# Side-chain replacements in a minibinder against a Hirschia DUF4440 protein

The starting design was an 83-residue helical minibinder that lay against its target, a DUF4440 domain-containing protein from Hirschia, mainly through its first and third helices.

Target sequence: MTTGNLPTNSSISKEVNDEIQTYFNDYADAFASYDFKAIRNMWSLPCLVTSNKRNLAFSDPTEFLESLTKLGTFGKSVGMTKMQKIVVENCEIAPETVSAITKDTIFNQDGEVIVSWEQTYILQRIDNQWKAIATISTGEVTSWAAMGSKLAVKAASSDNIYID

Starting design: MPLSPSERHYRRALKAARFIQKVESGEISDFPPLDDFDPEDIEILVDLIVGMGFLRSLESGDPGAEARAERLIERIRAYVARR

Here is the predicted structure of the unmutated complex.
């Protein structure tokens, strides 16, 4: 048994593990390209998005797309051009159902890290495709809000902001 | 020395964040400071307000955060359209 000392991949075949990483690579590329329609198609509705103080349930694809767009709009406002989502842990929790934890990072055009966090997803294989049905986004919300607060603090201490 | 694209964007985000902070603190109540905002500055400002409103609603559970962001955006757009 491989339980007890490795946080990743102990109960998942190599093929499934590779499929899950490919899923998140595609997800990250779509998000950083602001292709939120592609992201919506990577989810199966109804879905659950939990966060610090609010849990959201989406049955309507249009409402889900609107929420994705708001998050992506914030990324755009702070200069996001690239995202990386690395699977650091996954586990088959039921037939055709995987829990995955990703370490997520967004970068600006110069390759500098803007923010990084961890996020948990529940994926199901549906019609031979992996789809997200739930996410725990507390780390995402907390980390992006903290980045926004740092921007506000920096702005408050800056008397001259030259853009050229 | 021209700024890199990332440095330029960061400074526009700072400019936007300073405007938001001054409005929220009550330091400013009218929008003549926006006369110094070009179209790209306005775009980043609106995007930042949308995103911050969404994140605040999720983080704090404050259901009014998004509505306040929308009202601020409406006021900003009305001012910009008149100038």
């Amino acid at each position: 048994m491989t339980t007890g000392n490795l946080p990743t991949n102990s109960s998942i075949s190599k093929e499934v593990n590779d499929e899950i990483q490919t899923y998140f690579n595609d997800y990250a590329d779509a998000f950083a390209s602001y292709d939120f329609k592609a992201i919506r198609n990577m989810w199966s509705l109804p879905c659950l998005v939990t966060s610090n103080k609010r849990n959201l349930a989406f049955s309507d694809p249009t409402e889900f797309l609107e929420s994705l767009t708001k998050l992506g709009t914030f990324g755009k406002s702070v200069g996001m051009t690239k995202m990386q989502k690395i699977v650091v842990e996954n586990c088959e929790i039921a037939p055709e159902t995987v829990s995955a934890i990703t370490k997520d990072t967004i970068f600006n055009q110069d390759g500098e890290v803007i923010v990084s966090w961890e996020q948990t997803y529940i994926l199901q294989r549906i019609d031979n495709q992996w789809k997200a049905i739930a996410t725990i986004s507390t780390g995402e919300v907390t980390s992006w809000a903290a980045m926004g607060s740092k921007l506000a603090v920096k702005a408050a201490s800056s008397d001259n902001i030259y853009i050229d | 020395m021209p700024l890199s694209p990332s440095e330029r964007h960061y400074r526009r985000a700072l400019k936007a964040a300073r405007f938001i902070q001054k409005v929220e603190s009550g330091e400013i109540s009218d929008f003549p400071p926006l006369d110094d905002f070009d179209p790209e500055d306005i775009e980043i400002l609106v995007d930042l307000i949308v995103g911050m409103g969404f994140l605040r609603s999720l983080e704090s559970g404050d259901p009014g955060a998004e509505a306040r962001a929308e009202r601020l955006i409406e006021r900003i757009r009305a001012y910009v359209a008149r100038r």

The binder's N-terminal loop and the start of helix 1 met the target loop N108–D110. Helix 1 continued past target residues K76–G79 and L151 and ran alongside the target's C-terminal tail. Helix 3 covered a largely nonpolar surface formed by target L71, F74, V141 and W144, with salt bridges to K70 and K76 nearby.

All structures and binding effects described here were computed, and none was measured. Each mutant was compared with the working design, meaning the best design up to that point.

## 1. K15L in helix 1

K15L scored far below the starting design. The binder's lysine had only grazed target I161 and I163, yet with leucine the complex could not be modelled reliably. Such marginal contacts did not explain the result, although a charged side chain may matter at this position for the binder's own surface or fold.

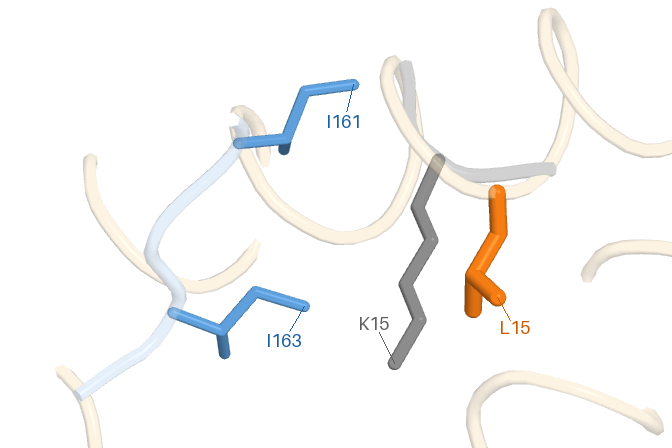
K15L laid onto the earlier design's pose near target I161 and I163, with the old side chain gray, the new one orange and target residues blue. These views use one predicted model apiece and draw its polar contacts as dashes; a bond that most other predictions lack is treated as absent in the text.

## 2. L14T in helix 1

The modelled interface deteriorated with L14T. Leucine had nestled among target L151, K154, A155 and I161, whereas threonine reached only A155. Binder R8, R11 and R12 also lost contacts with the target's tail. A small, polar side chain was probably a poor match for this mostly nonpolar site.

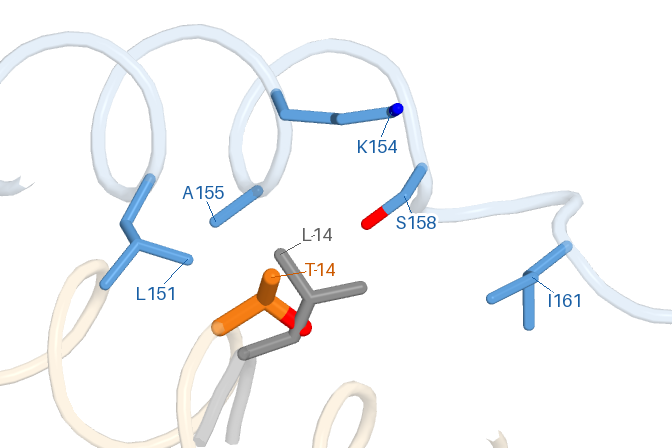
L14T with target L151, K154, A155, S158 and I161.

## 3. S4Y in the N-terminal loop

S4Y was predicted to diminish binding sharply. Serine had formed a hydrogen bond with target D110, while tyrosine found no stable partner, and neighbouring binder S6 lost contacts with the N108–D110 loop. Tyrosine also has a hydroxyl, but its long ring presumably held that group too far out to serve the aspartate.

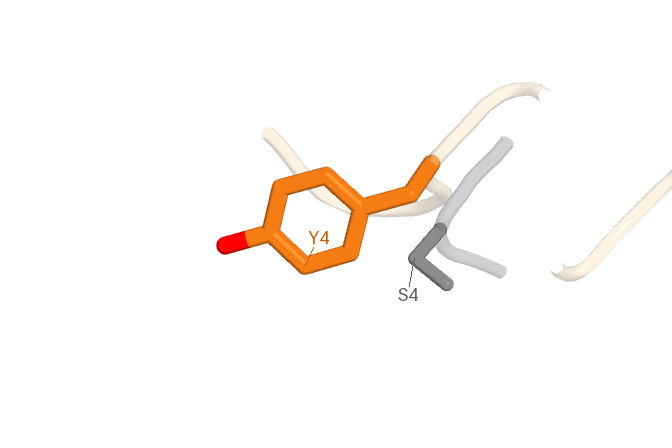
S4Y, with the old binder laid onto the new pose and no target residue close enough to be drawn.

## 4. V50Q in helix 3

V50Q scored about level with the working design and was not kept. Valine had rested against target K70 and T73, and glutamine retained only K70. Binder D47 and L48 lost touch with target S77, and F54 with S67. This position beside polar residues apparently did not require a hydrophobic side chain.

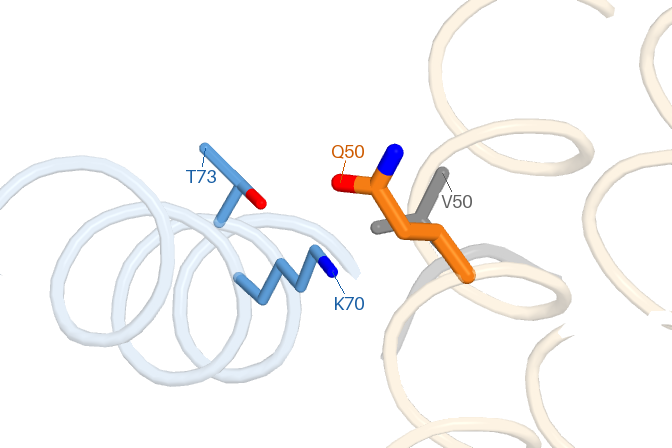
V50Q with target K70 and T73.

## 5. S6G at the start of helix 1

With S6G the modelled interface improved, and this mutant became the working design. Serine had contacted target N108 and D110 and formed hydrogen bonds with Q109 and D110. Glycine made only a backbone hydrogen bond to D110. Farther away, binder M52 gained contact with target G148, and E59 with N52.

The local contacts did not account for the gain, since they became sparser. Removing the side chain may have let the end of the helix sit more comfortably against the target loop.

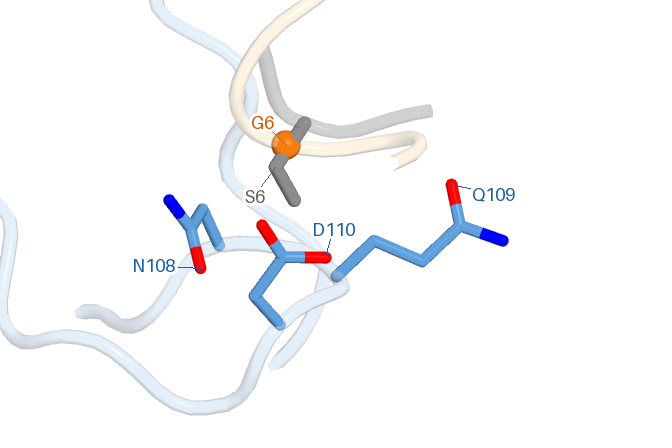
S6G with target N108, Q109 and D110.

## 6. A13V in helix 1

A13V scored below the new working design. Alanine had only brushed target S77 and L151. Valine made firmer contact with L151, but binder H9 lost its hydrogen bond to the K76 backbone and its contact with S77, and R11 lost its bond to Y162. Valine branches close to the backbone, which may have been awkward at this point in the helix.

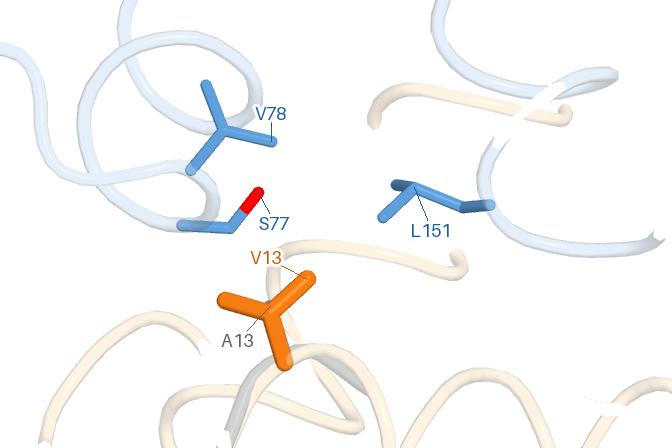
A13V with target S77, V78 and L151.

## 7. L58V in helix 3

Predicted binding was essentially unchanged by L58V, so leucine stayed. It had lain against target R54, L56 and V141, with a backbone hydrogen bond to K53. The shorter valine kept only R54 and V141, and binder S57 lost its hydrogen bond to R54. The contacts with this edge of the site thus seemed partly dispensable.

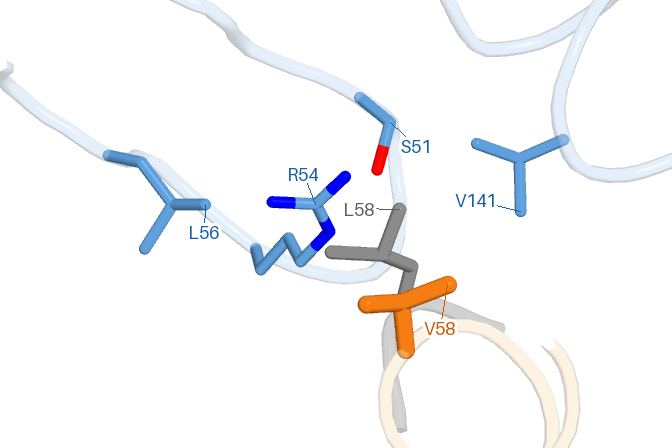
L58V with target S51, R54, L56 and V141.

## 8. R18K in helix 1

R18K left the modelled interface no better and no worse, and arginine was retained. Arginine had formed hydrogen bonds with the backbone of target S158 and D159, while lysine bonded to that of A155 and S158. Both lay against I161. Either long, positive side chain could evidently find backbone partners in this stretch.

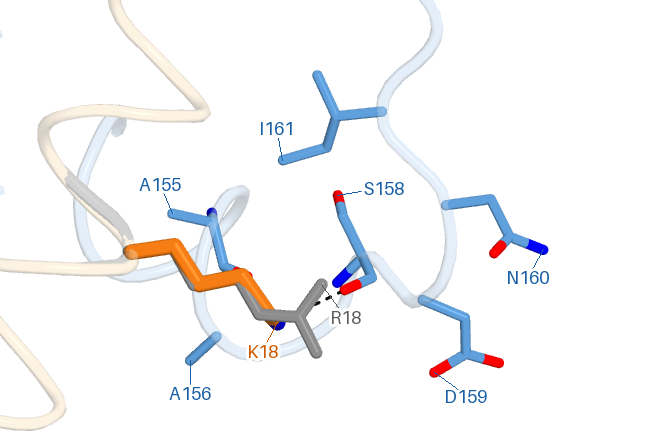
R18K with target A155, A156, S158, D159, N160 and I161.

## 9. E59K in helix 3

The charge reversal E59K was predicted to diminish binding. Glutamate had touched target N52 and V141, and lysine touched V141 and A145 instead. No salt bridge was broken, so the contacts offered little explanation. A positive charge may have been unfavourable in the region of target K53 and R54.

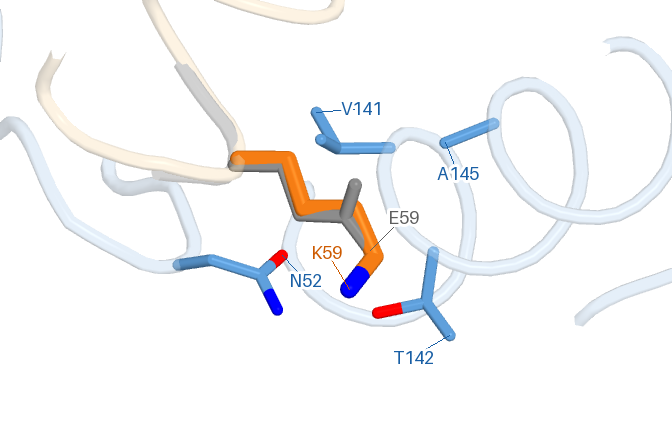
E59K with target N52, V141, T142 and A145.

## 10. S4T in the N-terminal loop

S4T scored much the same as the working design and was not adopted. Threonine preserved the hydrogen bond from serine to target D110, and binder L3 gained contact with I163. Set beside the tyrosine mutant, this suggested that the position needed a hydroxyl close to the backbone, a common feature just before the start of a helix.

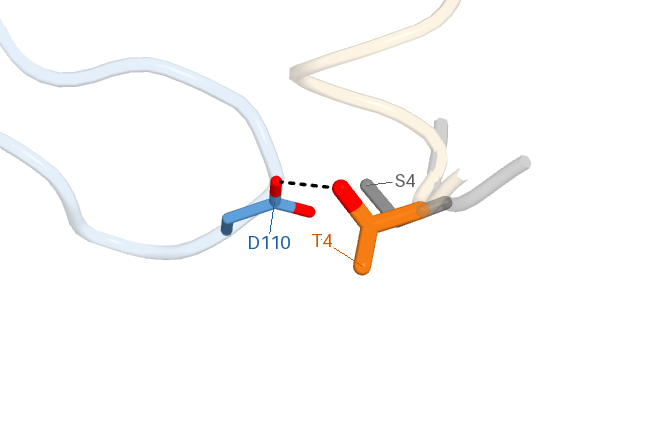
S4T with target D110.

## 11. L14V in helix 1

L14V made no clear difference to predicted binding, and leucine remained. Valine kept target K154 and A155 but gave up L151 and I161, while binder R11, R12 and R18 lost contacts with the tail. Valine and threonine are similar in size, so the earlier penalty probably reflected polarity more than lost bulk, although that mutant predated S6G.

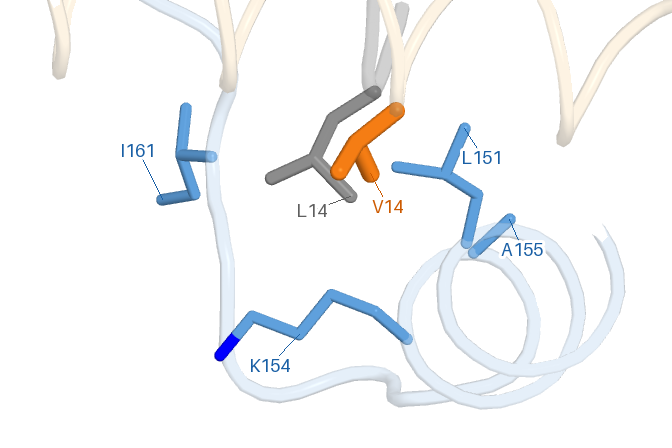
L14V with target L151, K154, A155 and I161.

## 12. R8K in helix 1

The modelled interface held steady with R8K, which was not carried forward. In the working design, arginine formed a hydrogen bond with the backbone of target D164, whereas lysine had no persistent contact. This link to the very end of the target chain appeared to contribute little.

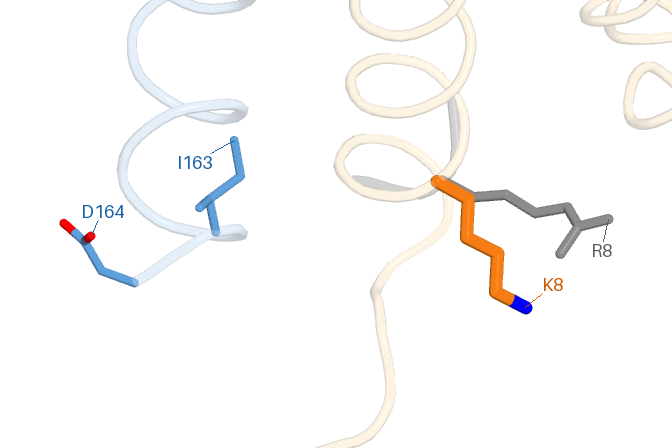
R8K with target I163 and D164.

## 13. L14M in helix 1

L14M scored on a par with the working design and was set aside. Of leucine's partners, methionine retained only target K154. The tail contacts lost with valine were lost again, although binder R18 gained a salt bridge with D159. The result supported the idea that nonpolar character mattered more here than exact shape.

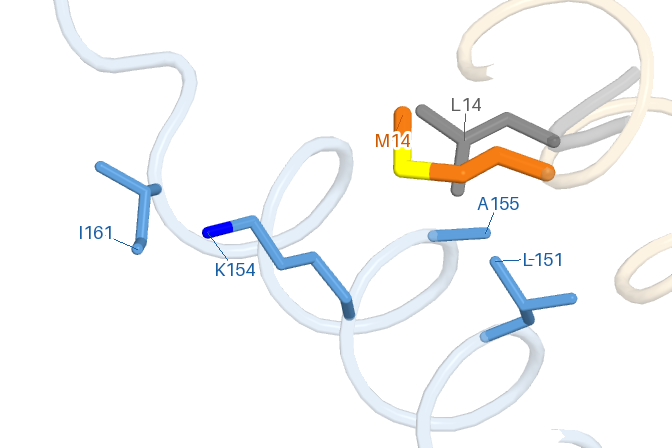
L14M with target L151, K154, A155 and I161.

## 14. L55H in helix 3

When L55H was introduced, the modelled interface deteriorated. Histidine touched target F74 and W144 just as leucine had, but binder L58 lost its contacts with K53 and R54, and M52 its contact with G148. Placing a polar ring against these aromatic residues probably carried a cost, because its nitrogens need hydrogen-bonding partners that a nonpolar surface supplies poorly.

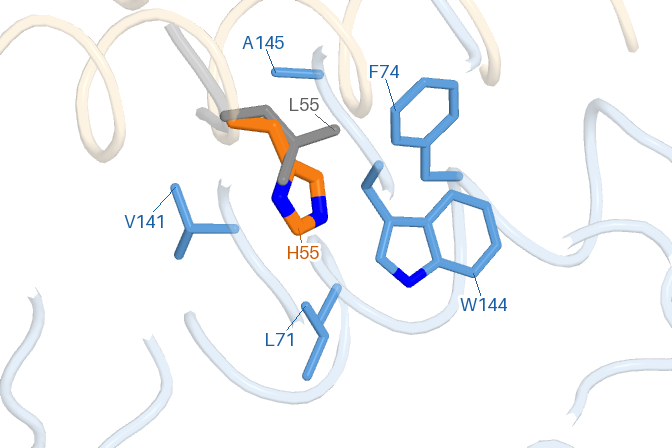
L55H with target L71, F74, V141, W144 and A145.

## 15. A13L in helix 1

A13L had no appreciable effect on predicted binding, so alanine was kept. Leucine reached beyond alanine's light contacts to lie against target V78 and L151, while binder H9 lost contacts with K76, S77 and V78. Because H9 was disturbed here too, that disturbance alone could not explain the valine result. Leucine's better fit to a helical backbone may have made the difference.

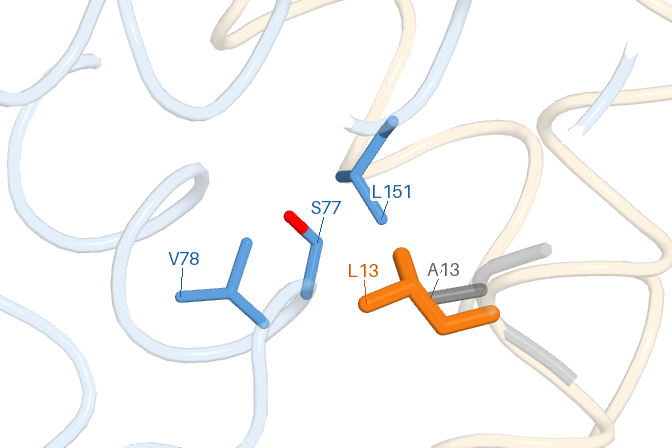
A13L with target S77, V78 and L151.

## 16. G51L in helix 3

G51L was predicted to diminish binding severely. Glycine had made only faint contact with target K70 and F74, and the mutant yielded no trustworthy bound arrangement. The likeliest reason was crowding: the absence of a side chain probably allowed helix 3 to approach the target closely, leaving no room for leucine.

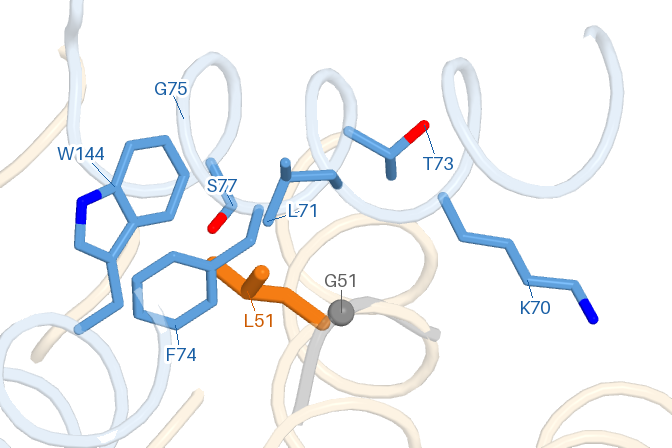
G51L laid onto the earlier design's pose, with target K70, L71, T73, F74, G75, S77 and W144.

## 17. L55I in helix 3

L55I was predicted to boost binding and joined S6G in the working design. Isoleucine kept leucine's contacts with target F74 and W144 and added V141 and A145, although the contacts of binder M52 with G148 and E59 with N52 disappeared. Unlike histidine, isoleucine is wholly nonpolar, and its branching seemed to fit this hydrophobic patch better than that of leucine.

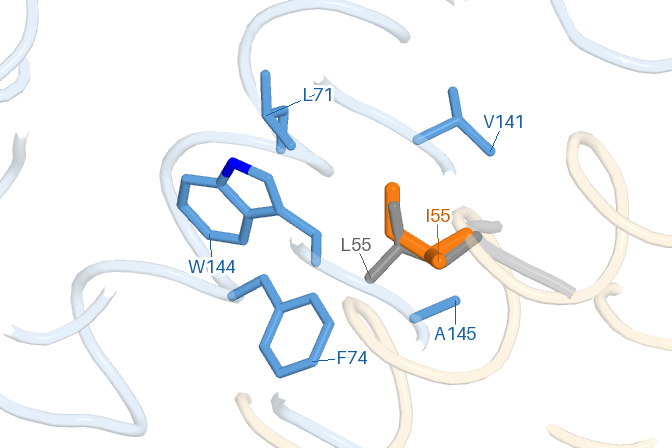
L55I with target L71, F74, V141, W144 and A145.

## 18. D47Q in helix 3

D47Q scored neither clearly above nor clearly below the working design, and aspartate stayed. Glutamine retained the contacts with target T73 and S77 and also reached K76, but the salt bridge between binder E43 and K76 was lost. The gain and the loss may have offset each other.

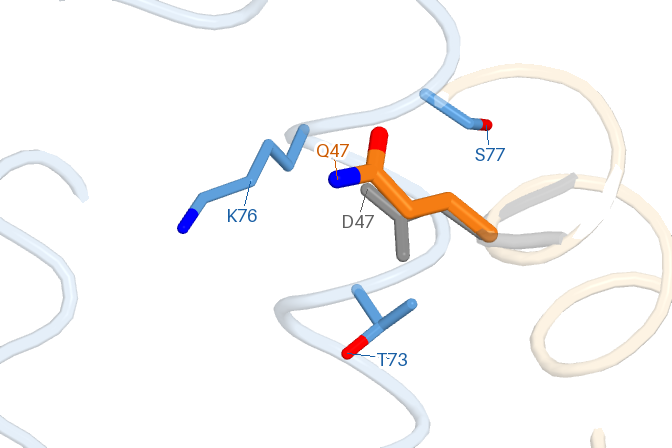
D47Q with target T73, K76 and S77.

## The final design

The best design overall carried S6G + L55I. It scored far above the starting design, and its interface was predicted with confidence.

Final design: MPLSPGERHYRRALKAARFIQKVESGEISDFPPLDDFDPEDIEILVDLIVGMGFIRSLESGDPGAEARAERLIERIRAYVARR

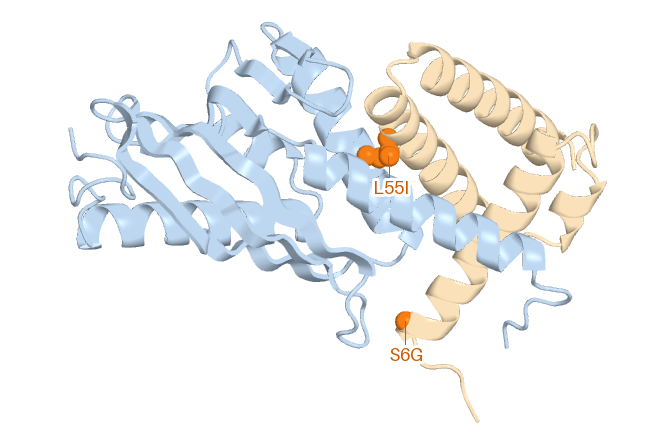
The final complex, with the target pale blue, the binder pale orange and the positions that differ from the start shown as orange spheres.

## What the predictions favoured against this target

The predictions favoured a closely fitted hydrophobic face on helix 3. Isoleucine suited binder position 55, against target F74, V141, W144 and A145, and glycine was preferred at position 51. Binder L48, M52 and F54 completed this face, although they were never varied.

On helix 1, position 14 called for a nonpolar side chain near target L151, K154 and A155, position 13 accepted alanine or leucine, and position 18 took arginine or lysine. Beside target D110, the models preferred serine or threonine at position 4 and glycine at position 6. Positions 8, 47, 50 and 58 tolerated the replacements tried, without benefit.

The changes to avoid were bulky side chains at positions 4 and 51, polar ones at 14 and 55, valine at 13, leucine in place of K15 and a positive charge at 59. Sparse contact was a poor guide to where changes would be tolerated, since K15 and G51 hardly met the target and yet replacing either with leucine undid the predicted complex.